Mutations in a minibinder for cardiac myosin-binding protein C

The target was an Ig-like C2-type domain of human cardiac myosin-binding protein C.

Target sequence: PRLQLPRHLRQTIQKKVGEPVNLLIPFQGKPRPQVTWTKEGQPLAGEEVSIRNSPTDTILFIRAARRVHSGTYQVTVRIENMEDKATLVLQVVDK

Starting binder sequence: GPYAYDSEEERRADLYNFVRGDYPHAREGGISEEEIYRQARKYFGASREEFLAVYRRVVREEQ

In silico complex, binder last:
Amino acid sequence: PRLQLPRHLRQTIQKKVGEPVNLLIPFQGKPRPQVTWTKEGQPLAGEEVSIRNSPTDTILFIRAARRVHSGTYQVTVRIENMEDKATLVLQVVDK
Amino acid sequence: GPYAYDSEEERRADLYNFVRGDYPHAREGGISEEEIYRQARKYFGASREEFLAVYRRVVREEQ
């Protein structure tokens, strides 16, 4: 499987407190890859953020950014023992 | 300011994916179309006309 990281997500993503955050990453692979998101090495579940997966992309969504959302995120797509991984840096600032 | 792009095709592709990522949450009432436009303008340099064309495309595709 292969992630196709959009250019705007290849640099530090800077957001102000209260702004929505939308990390949509297309991918390729058959059969449908398993998608895993982590933050600072810890698994992310949909309760802390909204994660929506489809056969061709994954979306991590935060309705209103807060400073606690700052950090390094990783997304992994996997088919059996093959995987691809991308790292994203989110920085939430007050102003 | 807007993200830097080497080509208009790359900028348009990223704008499309950005709007497509927000749209499910706009449909559910969680964020407004106007807020998506403000972000599209701020980060991708989209005019209102360009934004609306992309938004209508996304709505059409989600039906």
């Amino acid at each position: 499987p292969r992630l196709q990281l959009p250019r705007h997500l290849r640099q530090t993503i800077q957001k102000k407190v209260g702004e929505p955050v939308n990390l949509l990453i297309p991918f390729q692979g058959k059969p449908r890859p398993q998608v895993t998101w982590t933050k600072e090495g810890q698994p992310l579940a949909g309760e802390e953020v909204s994660i929506r997966n489809s056969p061709t992309d994954t979306i991590l969504f935060i309705r209103a950014a807060r400073r606690v959302h700052s950090g390094t995120y990783q997304v992994t797509v996997r088919i059996e023992n093959m995987e691809d991984k991308a790292t994203l840096v989110l920085q939430v600032v007050d102003k | 300011g807007p993200y830097a792009y080497d080509s208009e095709e790359e900028r348009r592709a990223d704008l499309y994916n950005f709007v497509r990522g927000d749209y499910p949450h706009a449909r559910e009432g969680g964020i407004s179309e106007e807020e998506i436009y403000r972000q599209a303008r701020k980060y991708f340099g989209a005019s209102r006309e360009e934004f609306l064309a992309v938004y209508r495309r996304v709505v059409r595709e989600e039906q």

Every structure and binding outcome here was a computed prediction, with no laboratory measurement behind it.

Design 1. The D22Y+Y43T mutations greatly boosted the binder's predicted affinity. In the first helix, D22 had hydrogen-bonded to target N22, whereas the tyrosine lay against target P20, N22 and F61, a largely nonpolar patch that plausibly suited a ring. In the second helix, Y43 had reached target Q14, K15 and E19, while threonine met target H8 instead. Neither mutation could be credited alone, and both were carried forward.

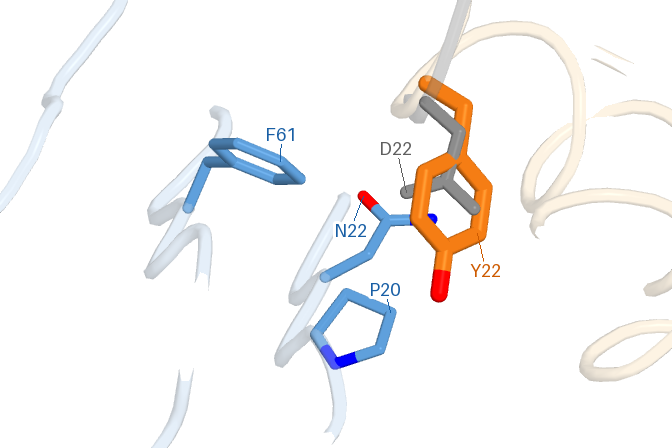
D22Y beside target P20, N22 and F61, with the old side chain gray, the new one orange and target residues blue. In every panel, a dashed line is a polar contact in that particular model; the text follows the consensus of the predictions, so the two can differ.

Design 2. When N17H+P24Y was made, the binder was predicted to bind far worse than the best design so far. Both first-helix residues kept their partners and added one: position 17 touched target P26 as well as L24, and position 24 touched target I59 as well as R52. Binder I31 lost a contact with target R63 that had appeared in design 1. The rings may have fitted poorly, but the contacts did not explain so large a drop.

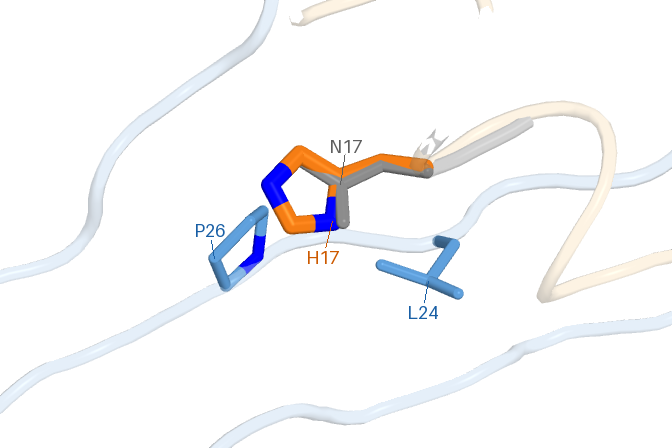
N17H beside target L24 and P26.

Design 3. All told, the H25K variant bound far more weakly in the prediction. H25, in the first helix, had rested against target R52 and F61. Lysine still reached F61 but put a positive charge close to R52, so repulsion was a likely cause.

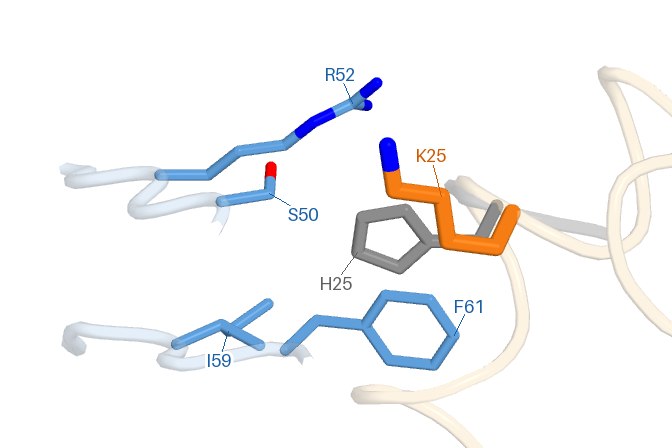
H25K with target S50, R52, I59 and F61.

Design 4. Under A4D+Y22T, predicted affinity went down sharply, and the binder could not be placed reliably on the target. A4, in the opening loop, had only grazed target R7, while Y22 had covered target P20, N22 and F61. Losing the ring seemed the likelier cause, although this pair could not establish that.

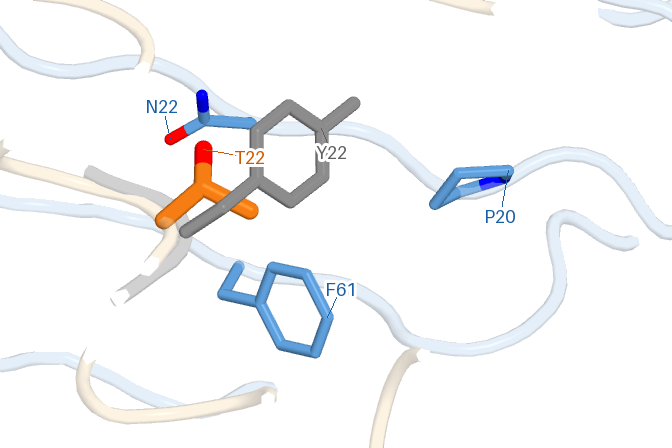
Y22T laid onto the earlier design's pose, with target P20, N22 and F61.

Design 5. G21V on the binder left predicted binding far below that of the best design so far. This first-helix glycine had sat just within reach of target N22, L24 and I59, and valine pressed against all three. Other contacts shifted, with binder D14 losing target P6 and R7, and binder R20 losing target L24. The added bulk may have pushed the helix out of position.

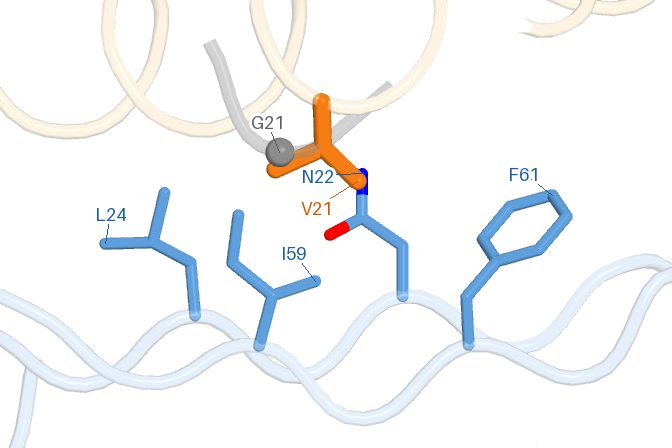
G21V among target N22, L24, I59 and F61.

Design 6. The A4D+N17V mutations compromised predicted affinity. Position 4 still only brushed target R7. Valine at 17 kept the asparagine's contact with target L24 and added target P26, but binder R20 came away from L24, and binder I31 from target R63. A branched side chain may have disturbed the helix's fit, though the two mutations were not separated here.

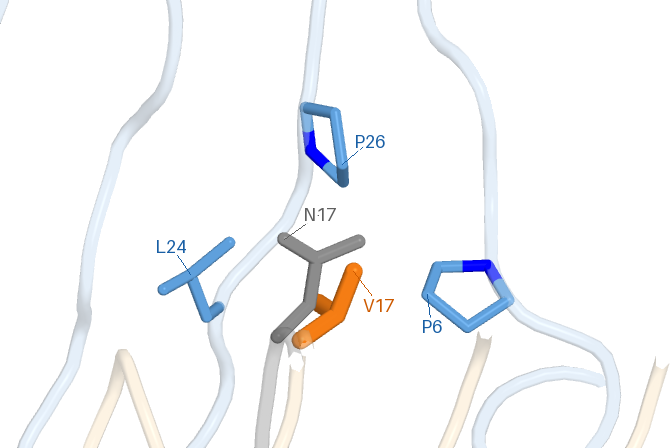
N17V near target P6, L24 and P26.

Design 7. With A4Q, the binder was predicted to bind about equally well. Glutamine, like alanine, hardly met target R7, suggesting that this loop side chain contributed little. Binder Y3 and E10 picked up contacts with R7 to no evident benefit, and the mutation was not kept.

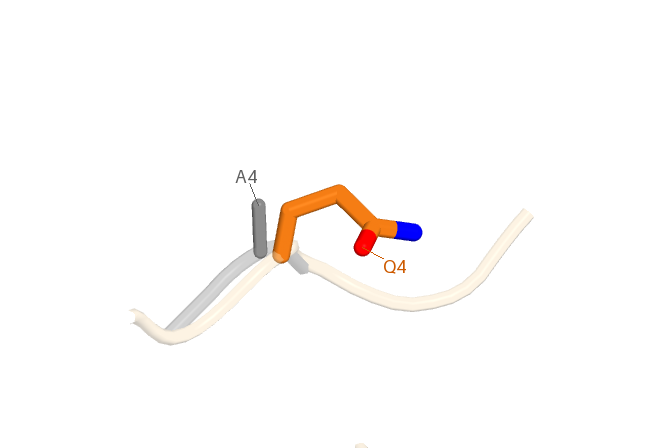
A4Q, with no target residue close enough to be drawn.

Design 8. Overall, the H25Q+Q39M variant was predicted to bind far more weakly, and it yielded no dependable model of the complex. H25 had lain against target R52 and F61. Q39, in the second helix, had touched target P20 and hydrogen-bonded to target K15 and E19, bonds that methionine could hardly replace. Either mutation, or both, could have been responsible.

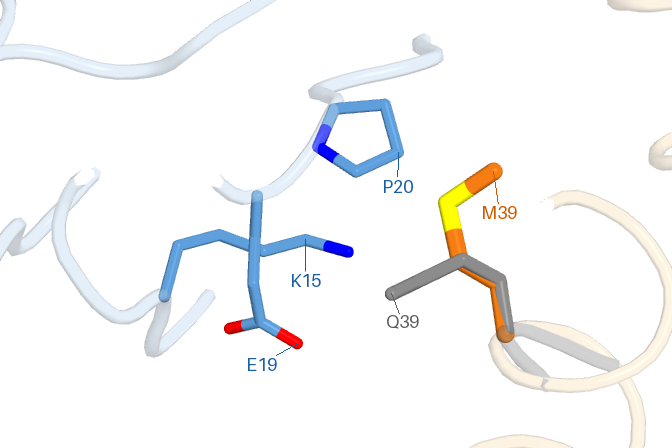
Q39M laid onto the earlier design's pose, with target K15, E19 and P20.

Design 9. Under P24S, computed affinity went down. Proline had leaned on target R52, whereas serine made a backbone hydrogen bond to it. Binder H25 gained a hydrogen bond to target S50 and a contact with target I59, while binder I31 lost target R63. Proline's rigid, nonpolar ring was perhaps worth more than the new polar bonds.

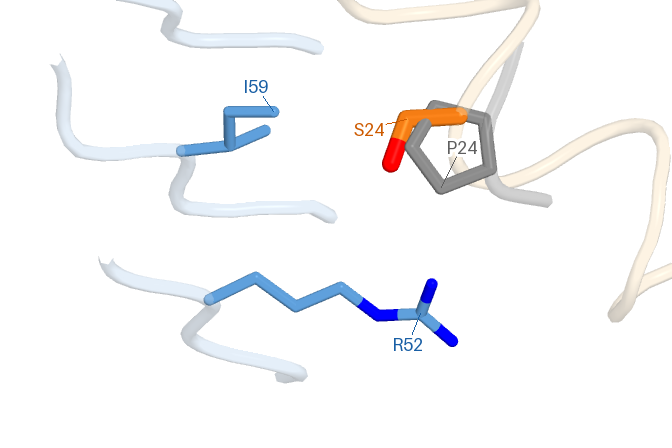
P24S beside target R52 and I59.

Design 10. G21A+Y22Q on the binder sent predicted binding far below the best design so far, leaving no trustworthy pose. Alanine added a methyl group where glycine had skimmed target N22, L24 and I59, and glutamine removed the ring that had covered target P20, N22 and F61. Crowding and lost packing were both plausible, but could not be told apart.

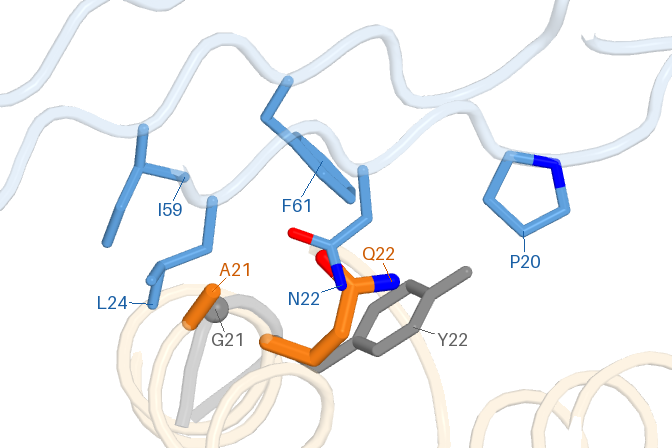
G21A+Y22Q laid onto the earlier design's pose, with target P20, N22, L24, I59 and F61.

Design 11. The F18L mutation reduced predicted affinity. In the first helix, leucine preserved the backbone hydrogen bond to target N22 but lost the phenylalanine's contact with target H8. The salt bridge from binder D6 to target R7 also disappeared. An aromatic ring probably reached and matched the histidine better than a shorter, aliphatic side chain.

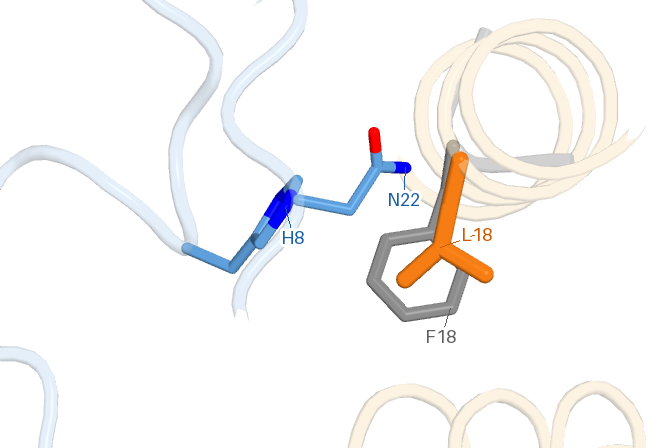
F18L with target H8 and N22.

Design 12. Once D14L was made, the binder was expected to bind worse. D14, in the first helix, had touched target P6 and hydrogen-bonded to the backbone of target R7. Leucine kept the P6 contact but had no polar group for that bond, a likely reason for the decline. Binder R20 also slipped off target L24.

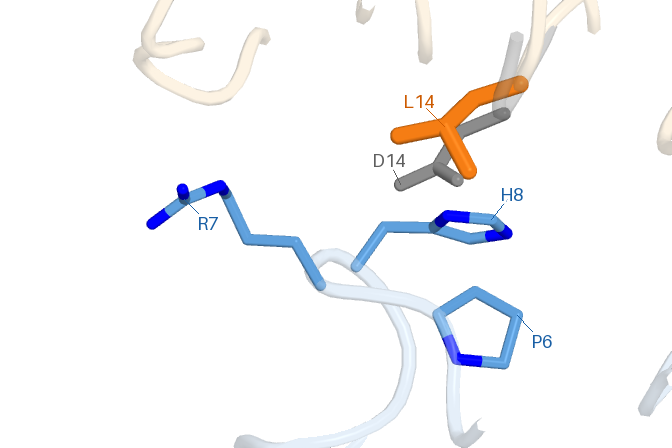
D14L beside target P6, R7 and H8.

Design 13. On balance, the R20M variant bound more weakly in the model. This first-helix arginine had done two jobs, lying along target L24 and forming a salt bridge with target D57. Uncharged methionine gave up the bridge and only brushed target L24 and I59, so it apparently replaced neither role.

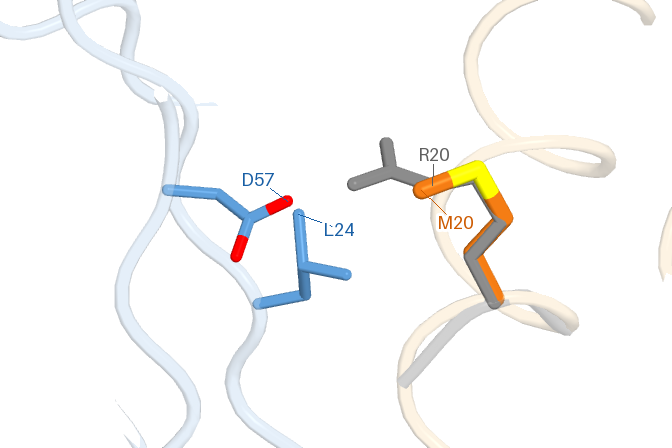
R20M with target L24 and D57.

Design 14. Under Y3I, predicted affinity went up. In the opening loop, tyrosine had contacted target H8 and Q11. Isoleucine kept both and added target R7, against which binder E10 now packed too. The compact, branched side chain may have nestled more closely into this short target helix. Y3I joined D22Y+Y43T in the best design so far.

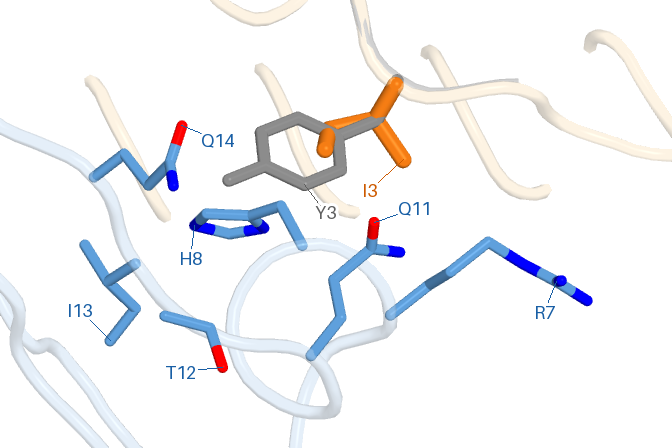
Y3I with target R7, H8, Q11, T12, I13 and Q14.

Design 15. R27P on the binder brought predicted binding down steeply from the best design so far. Neither residue had a lasting contact with the target, yet target R52 lost both its packing with binder H25 and its salt bridge with binder E28. Proline lacks the backbone hydrogen that a helix relies on, so it probably distorted this part of the first helix and displaced those neighbors.

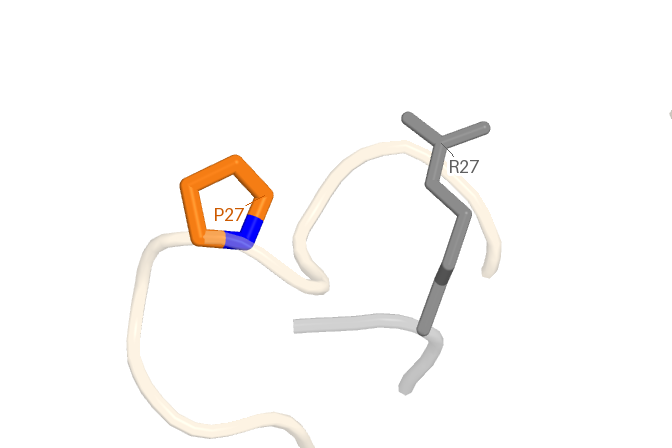
R27P, with the old binder laid onto the new pose and no target residue close enough to be drawn.

Design 16. The Y22Q mutation severely compromised predicted affinity. Without the ring against target P20, N22 and F61, the binder again had no reliable placement, suggesting that a flexible polar side chain could not anchor it there. This mutation might therefore have sufficed to explain design 10, leaving the effect of G21A unknown.

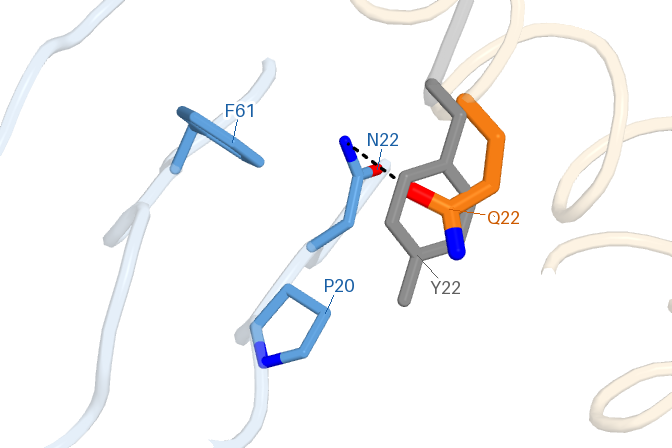
Y22Q with target P20, N22 and F61.

Design 17. When A4D was made alone, the binder was predicted to bind about as well as before, and the mutation was not kept. Aspartate, like alanine, scarcely reached target R7 and formed no salt bridge with it. Although Y3I was now present, this pointed to Y22T and N17V as the harmful mutations in designs 4 and 6.

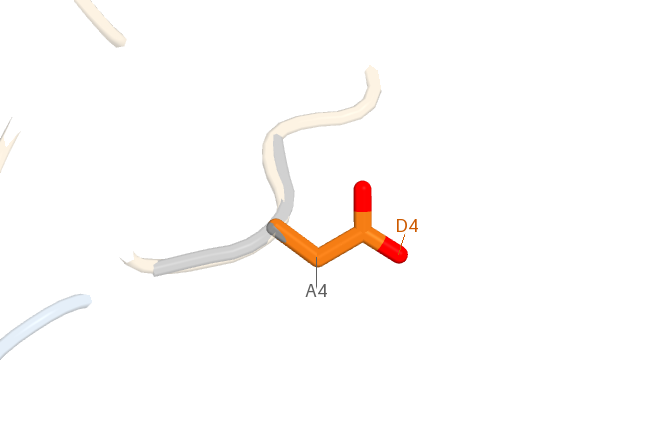
A4D, with no target residue near enough to be shown.

Design 18. All told, the D14S variant was predicted to bind more weakly. Serine held neither the contact with target P6 nor the bond to the backbone of target R7. Binder I3 lost target Q11 and binder E10 stopped packing against R7, although binder Y5 gained a hydrogen bond to target H8. Together with D14L, this suggested that the site needed aspartate's carboxylate, which neither bulk nor a short hydroxyl replaced.

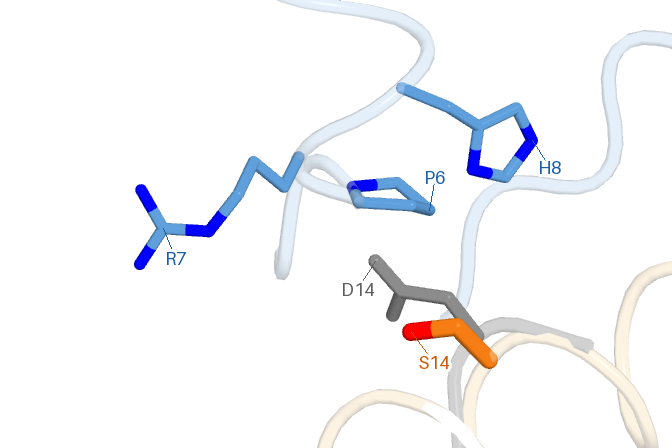
D14S beside target P6, R7 and H8.

The best design overall was design 14, carrying Y3I+D22Y+Y43T. It had a confidently modelled interface and was predicted to bind far better than the starting binder.

Final binder sequence: GPIAYDSEEERRADLYNFVRGYYPHAREGGISEEEIYRQARKTFGASREEFLAVYRRVVREEQ

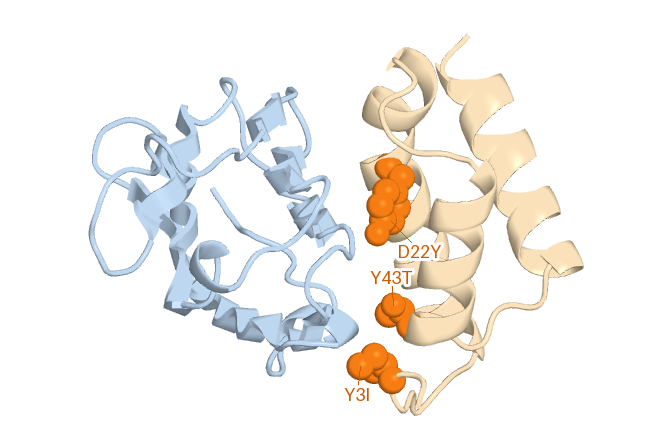
The final complex, with the target pale blue, the binder pale orange and the side chains of Y3I+D22Y+Y43T as orange spheres.

The predictions favored an aromatic ring at binder position 22, over target P20, N22 and F61, with a tiny glycine beside it at 21. Around target P6, R7 and H8, they favored a compact hydrophobic residue at binder position 3, a hydrogen-bonding aspartate at 14 and an aromatic residue at 18. Arginine at 20 suited target L24 and D57, while proline at 24 and histidine at 25 suited target R52. Binder N17, Q39 and T43 also lined the interface, but those positions were changed only in pairs, so their preferences were less certain. Position 4 tolerated both replacements tried.

The predictions disfavored a positive charge at binder position 25, valine's bulk at 21, proline at 27 and nonaromatic polar residues at 22. Extra contacts alone were a poor guide: what this target appeared to want was close packing that left the first helix and its key polar bonds in place.